Nanobody variants against 2-C-methyl-D-erythritol 2,4-cyclodiphosphate synthase

The target is 2-C-methyl-D-erythritol 2,4-cyclodiphosphate synthase from Saccharophagus degradans.

Target sequence: MRIGQGVDVHAFGDGDKIVIGGVVIPYERGLVAHSDGDVLLHALCDALLGAAALGDIGKHFPDTDSAYKNACSRTLLRMVYSKLKAKGYSLVNADMTIVAQAPKMAPHISDMRAKIAEDLDTHIDNINVKATTTEQLGFNGRKEGITALATVLIK

Starting nanobody, numbered sequentially along the chain: EVQLVESGGGLVQPGRSLTLSCAASGFTIINVLMGWYRQAPGKQRELVAAIFEDLTIYADSVKGRFTISRDNAKNSIYLQMNSLRPEDTALYYCAALGDTPDEESYWGQGTQVTVSS

Modelled complex:
């Protein structure tokens, strides 16, 4: 069995929605990104690649190539997992944390888990997502951006 | 020895179609990230399309016009290019991409596509 972890941070910018965990959430701002800005799925890709000792998402899908830069994060996640399966790995479970002062994540967590379980071809009980604030402290607490963490176990 | 051999390039009028082919030898394309790149004179090489199993990614400039595909039995990938524009003029390369930056990528010699009235 092997563990992997990923951490990603995206700043808020202009827009009227964010995408996190494959779920579109209306909000007064968007995330600054070259893709759909899905900070949680990017952290999850890094965790999966890390567990297999394959580096990180930027090494596999560099944003210097406009085709990868504009790719859907769920497509990138499916490609990452297909690469792991091709090497004989499978997911055991994933545990994820979203660190954000706003918007509220709780109403959307069940949908995030469902979409991630679909993309990783696993039962929803193997996918956990949780959210927390930083008690108004730091850049997350000042609503400057969103941090995502992911930890996976593969076999 | 690993080889990638592109074919199907040529001179075509705007709005017409071409199909590029890339035959791989010395390895199987199964479980390999394969791609089409292009380089116009004076420009950097850019990714046009990539395929891994049934998953595909396209550059925005070609989305809806180009289709990448694979035939595992022929150990080949293809690029169907429809509604060609003068901006598509370039040397097109087939690539077999390594799993990490440290792994060797393999490139073909390229096939020229020229779109001109």
């Amino acid at each position: 069995m092997r563990i992997g972890q990923g951490v990603d941070v995206h700043a808020f910018g202009d827009g009227d929605k964010i995408v996190i965990g494959g779920v579109v959430i209306p909000y007064e701002r968007g995330l600054v990104a070259h893709s759909d800005g899905d900070v949680l799925l990017h952290a999850l890709c890094d965790a999966l690649l890390g567990a297999a000792a394959l580096g990180d998402i930027g090494k596999h899908f560099p944003d210097t190539d406009s085709a990868y830069k504009n790719a859907c994060s769920r497509t990138l996640l499916r490609m990452v997992y297909s690469k792991l399966k091709a090497k004989g790995y499978s997911l055991v479970n994933a545990d994820m944390t979203i660190v954000a002062q706003a918007p509220k994540m709780a109403p959307h967590i069940s949908d995030m888990r469902a979409k991630i379980a679909e993309d990783l071809d696993t039962h929803i009980d193997n996918i956990n997502v949780k959210a927390t604030t930083t008690e108004q402290l730091g850049f997350n607490g000042r609503k400057e951006g969103i941090t995502a963490l992911a930890t996976v176990l593969i076999k | 020895e690993v080889q990638l051999v592109e074919s199907g390039g040529g001179l075509v009028q705007p709005g017409r179609s071409l199909t590029l082919s890339c035959a791989a030898s010395g390895f199987t394309i199964i479980n390999v990230l394969m791609g089409w790149y292009r380089q116009a004179p004076g420009k950097q090489r850019e990714l046009v399309a990539a395929i891994f199993e049934d998953l595909t990614i396209y550059a925005d400039s070609v989305k809806g016009r180009f289709t990448i595909s694979r035939d595992n039995a022929k150990n080949s990938i293809y690029l169907q290019m429809n509604s060609l524009r003068p901006e598509d003029t370039a040397l097109y390369y087939c690539a077999a991409l390594g799993d990490t930056p440290d792994e060797e990528s393999y490139w073909g010699q390229g096939t020229q596509v020229t779109v001109s009235s």

Every structure and binding effect described here is computed, and none is measured.

Q: What happens when the starting nanobody takes Phe52Val and Glu53Asp in CDR2, together with Pro101Glu in CDR3?

A: The combination is expected to reduce affinity greatly. In the parent, Phe52 rests against the target's helical Ser82 and Lys83, Glu53 grazes Ser82, and Pro101 meets target Lys59. The variant cannot be placed reliably on the target, so no single substitution can be blamed. The starting design remains the parent.

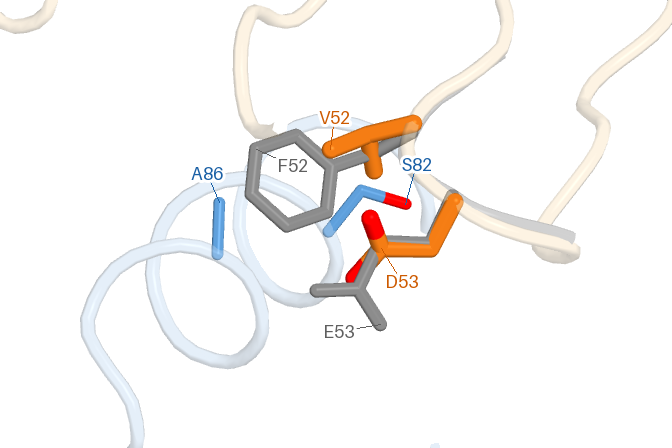
Phe52Val and Glu53Asp near target Ser82 and Ala86, with the parent overlaid on the new pose, old side chains gray, new ones orange and target residues blue. Each close-up shows one of several predicted models, with close polar atoms joined by dashes; the text follows the consensus of the predictions, so the two can differ.

Q: How about Phe52Glu with the CDR3 substitutions Asp99Tyr and Thr100Phe?

A: This variant is also expected to reduce affinity sharply, and is dropped. It trades an aromatic ring for a charge, removes the acid that pairs with target Lys87, and enlarges the residue touching target Leu54. Without a dependable model of the complex, these effects cannot be separated.

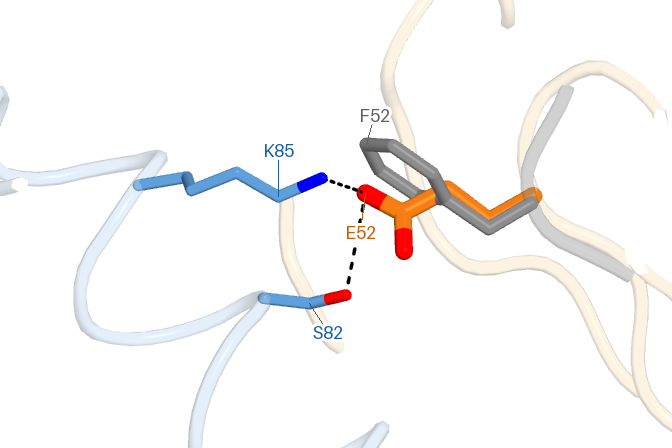
Phe52Glu near target Ser82 and Lys85, with the parent overlaid on the new pose.

Q: Does shortening a CDR2 side chain through Leu55Val matter?

A: Predicted affinity hardly moves, and the parent stays. Like leucine, valine lies against the target's helical Arg78 and Met79, suggesting that a smaller hydrophobic group is enough here.

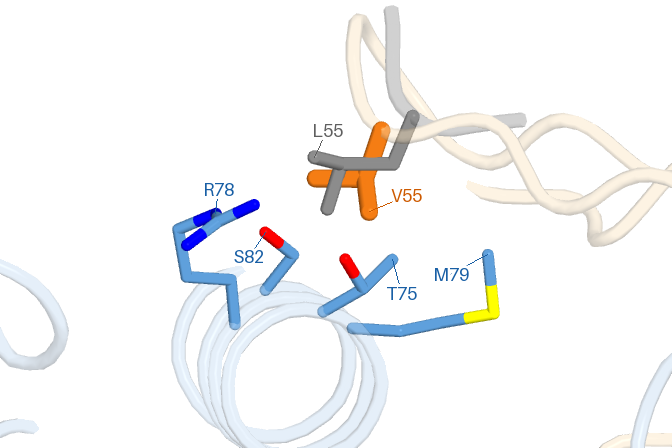
Leu55Val beside target Thr75, Arg78, Met79 and Ser82.

Q: And a nearby shortening, Ile57Ala?

A: Alone, it is expected to reduce affinity severely. The parent's Ile57 nestles among target Ala67, Tyr68, Ala71 and Met79, whereas the variant has no trustworthy bound arrangement. Alanine's methyl group is probably too small to cover this largely nonpolar patch. Isoleucine is retained.

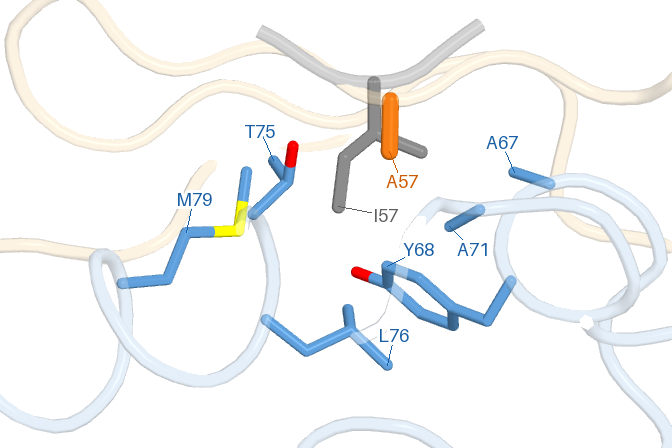
Ile57Ala among target Ala67, Tyr68, Ala71 and Met79.

Q: What does a positive charge in CDR3, Leu97Arg, do?

A: It is expected to enhance affinity greatly, and this variant becomes the parent. Leucine only brushes target Tyr68. Arginine lies along target His60 and Pro62 and forms a salt bridge with the target's loop residue Asp65, so its reach and charge seem to suit this polar region. Elsewhere, binder Tyr37 gains a hydrogen bond to Asp65 and binder Leu33 meets target Phe61 and Lys83, although binder Asp60 lets go of target Asn70.

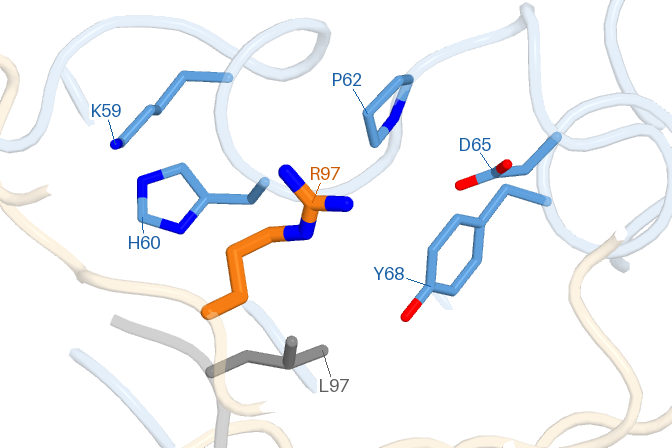
Leu97Arg with target Lys59, His60, Pro62, Asp65 and Tyr68.

Q: What comes of a longer side chain at the end of CDR2, Ala59Met?

A: Affinity is expected to stay much the same. Methionine, like alanine, only skims target Ala67, so its extra length apparently finds nothing to hold. The substitution is not kept.

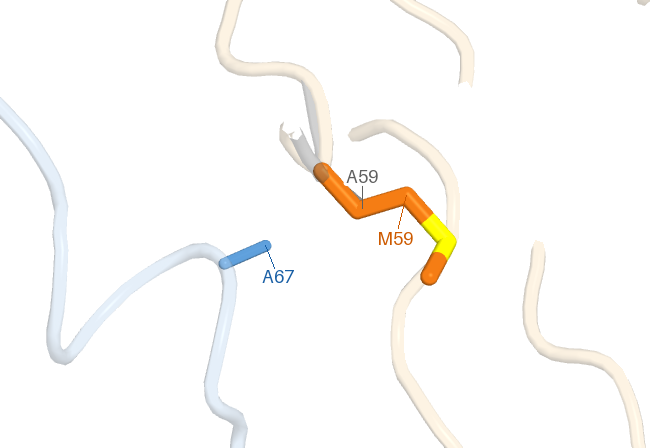
Ala59Met near target Ala67.

Q: Suppose Asn31Gly in CDR1 is combined with Phe52Val and Ile57Ala?

A: Together they are expected to reduce affinity substantially, so the parent stands. Gly31 keeps only a trace of the contact with target Ala86, and Val52 exchanges target Lys83 for Met79. Ala57 still touches target Ala67 and Tyr68 but no longer reaches Ala71, Thr75 or Met79. Its earlier result alone makes Ile57Ala a likely contributor.

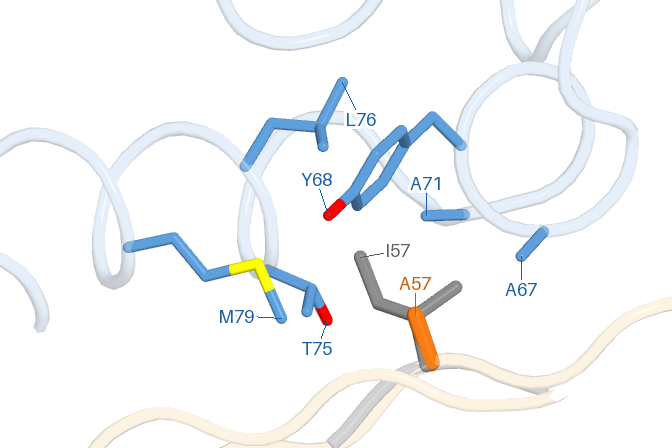
Ile57Ala with target Ala67, Tyr68, Ala71, Thr75 and Met79.

Q: Suppose instead that Leu33Gln in CDR1 is combined with Phe52Val and Ile57Val?

A: This set is expected to enhance affinity, and all three substitutions pass into the new parent. Where Leu33 simply leans on target Phe61 and Lys83, glutamine hydrogen bonds to the target's Tyr68, Lys83 and His60 backbone. Val52 sits against target Met79 in place of Ser82 and Lys83. Val57 holds target Ala67, Tyr68 and Ala71, covering more of the patch than alanine does. The new hydrogen bonds are a plausible source of the gain, but no variant isolates them.

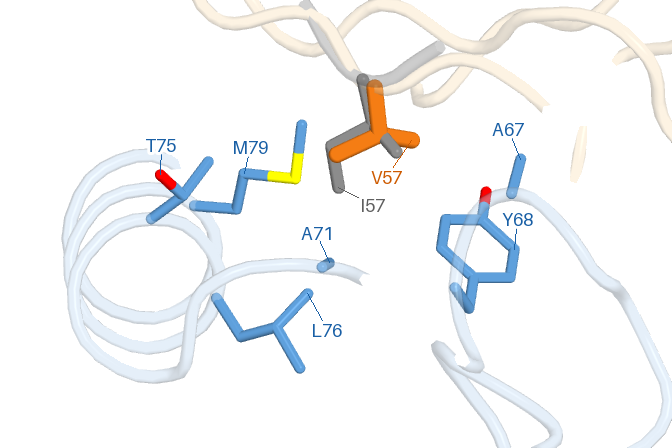
Ile57Val with target Ala67, Tyr68, Ala71, Thr75 and Met79.

Q: Does moving a side-chain branch, as in Leu55Ile, make a difference?

A: No appreciable change in affinity is expected, and leucine stays. Isoleucine covers the same target residues, Arg78 and Met79. Taken with the valine result, this suggests that the site is tolerant of different aliphatic shapes.

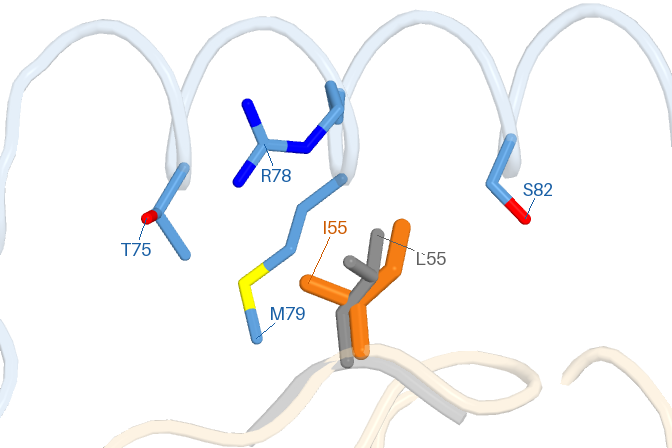
Leu55Ile beside target Thr75, Arg78, Met79 and Ser82.

Q: What about exchanging one basic residue for another, Arg97Lys?

A: The modelled affinity is about level with that of the parent, which keeps arginine. Lysine preserves the hydrogen bond to the backbone of target Lys59 and the contact with His60, while losing Pro62. A long, positive side chain may matter more than arginine's particular tip.

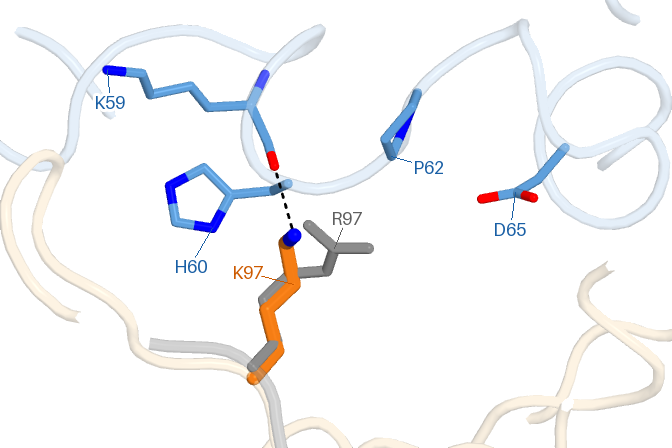
Arg97Lys with target Lys59, His60, Pro62 and Asp65.

Q: How does Asp99Leu, which removes a charge from CDR3, fare?

A: It is expected to leave affinity essentially unchanged, and is not carried forward. Aspartate forms salt bridges with target Lys83 and Lys87 and a backbone hydrogen bond with His60, while leucine has no lasting partner. New contacts from binder Asp102 and Glu103 to target Lys59 may compensate. Salt bridges can also be worth little overall, because their charges must give up favorable interactions with water.

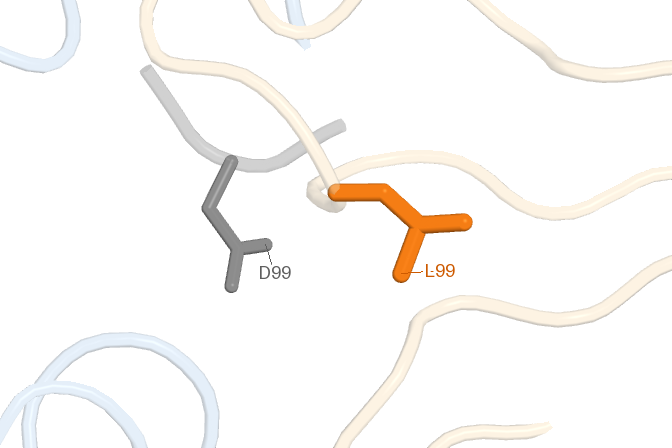
Asp99Leu, with the parent overlaid on the new pose and no target residue near enough to draw.

Q: What does Glu53Asp do on its own?

A: It is expected to enhance affinity slightly, and it joins the parent. Glutamate hydrogen bonds to target Ser82, whereas the shorter aspartate scarcely reaches it. The contacts do not explain this small gain.

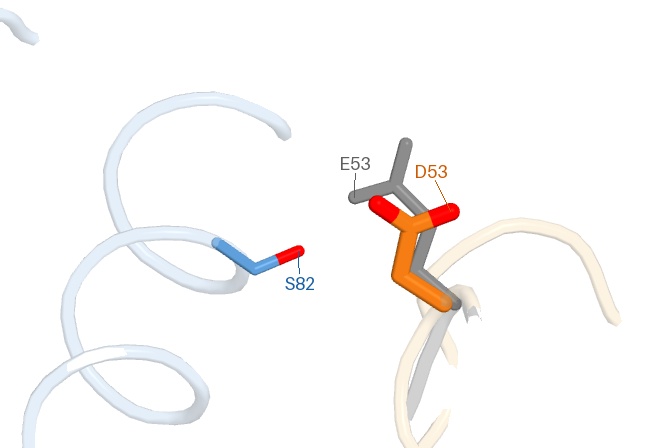
Glu53Asp beside target Ser82.

Q: And Asn31Gly on its own?

A: Glycine is expected to enhance affinity a little, giving a new parent. Asparagine rests on target Ala86, while glycine makes only glancing contact with Lys83 and Ala86. Elsewhere, binder Arg97 regains a salt bridge with target Asp65. A more flexible CDR1 might let the binder settle differently, though that is only an inference.

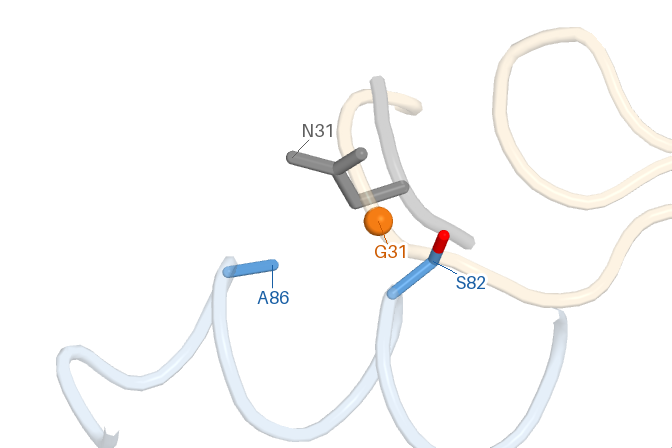
Asn31Gly near target Ser82 and Ala86.

Q: What follows from Ile30Glu in CDR1 with Gly98Trp and Asp99Met in CDR3?

A: Expected affinity holds roughly steady, so the parent is retained. Binder position 30 stays at the fringe of target Ala86. Tryptophan, like glycine, hydrogen bonds with target Lys59, and adds packing against Lys59 and His60. Methionine gives up the salt bridges to target Lys83 and Lys87 but makes a backbone hydrogen bond with Lys87. Binder Arg97 also loses its bonds to target Lys59 and Asp65, so gains and losses may cancel.

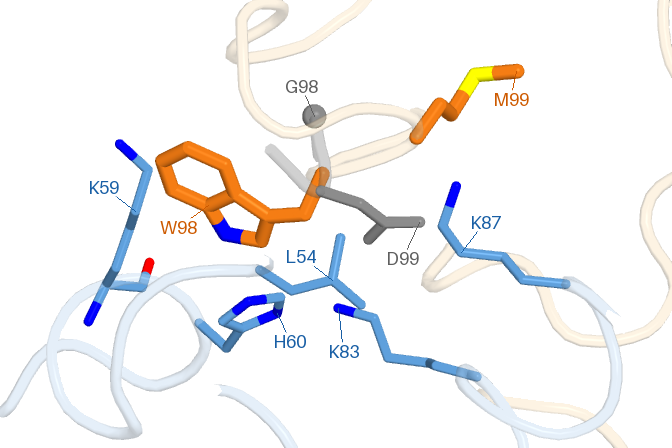
Gly98Trp and Asp99Met with target Leu54, Lys59, His60, Lys83 and Lys87.

The best design overall carries Asn31Gly, Leu33Gln, Phe52Val, Glu53Asp, Ile57Val and Leu97Arg. Together these are expected to enhance affinity greatly over the start, and the interface is modelled with confidence.

Final sequence: EVQLVESGGGLVQPGRSLTLSCAASGFTIIGVQMGWYRQAPGKQRELVAAIVDDLTVYADSVKGRFTISRDNAKNSIYLQMNSLRPEDTALYYCAARGDTPDEESYWGQGTQVTVSS

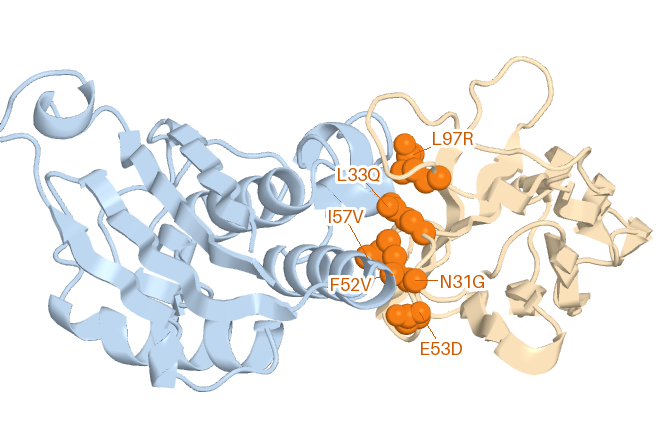
The final complex, with the target pale blue, the binder pale orange and side chains that differ from the start as orange spheres.

Against this target, the predictions favor a hydrophobic patch with polar contacts beside it. Binder Leu47, Ala50, Val52, Leu55 and Val57 cover the surface around target Ala67, Tyr68 and Met79. Position 57 appears to need the bulk of isoleucine or valine, while position 55 accepts leucine, isoleucine or valine.

On the polar side, the clearest predicted preference is for arginine or lysine at binder position 97, facing the target's stretch from Lys59 to Asp65. Glutamine at binder position 33 supplies hydrogen bonds, though it is tested only alongside Val52 and Val57. The binder's framework residues Tyr37 and Asp60 bond to target Asp65 and Asn70, respectively, and are never varied.

Binder Gly31 and Asp53 bring small predicted gains, while positions 59 and 99 tolerate the hydrophobic residues tried there singly. The predictions argue against alanine at 57, a return to leucine at 97, and the combinations containing Pro101Glu or Phe52Glu, whose individual effects remain unknown.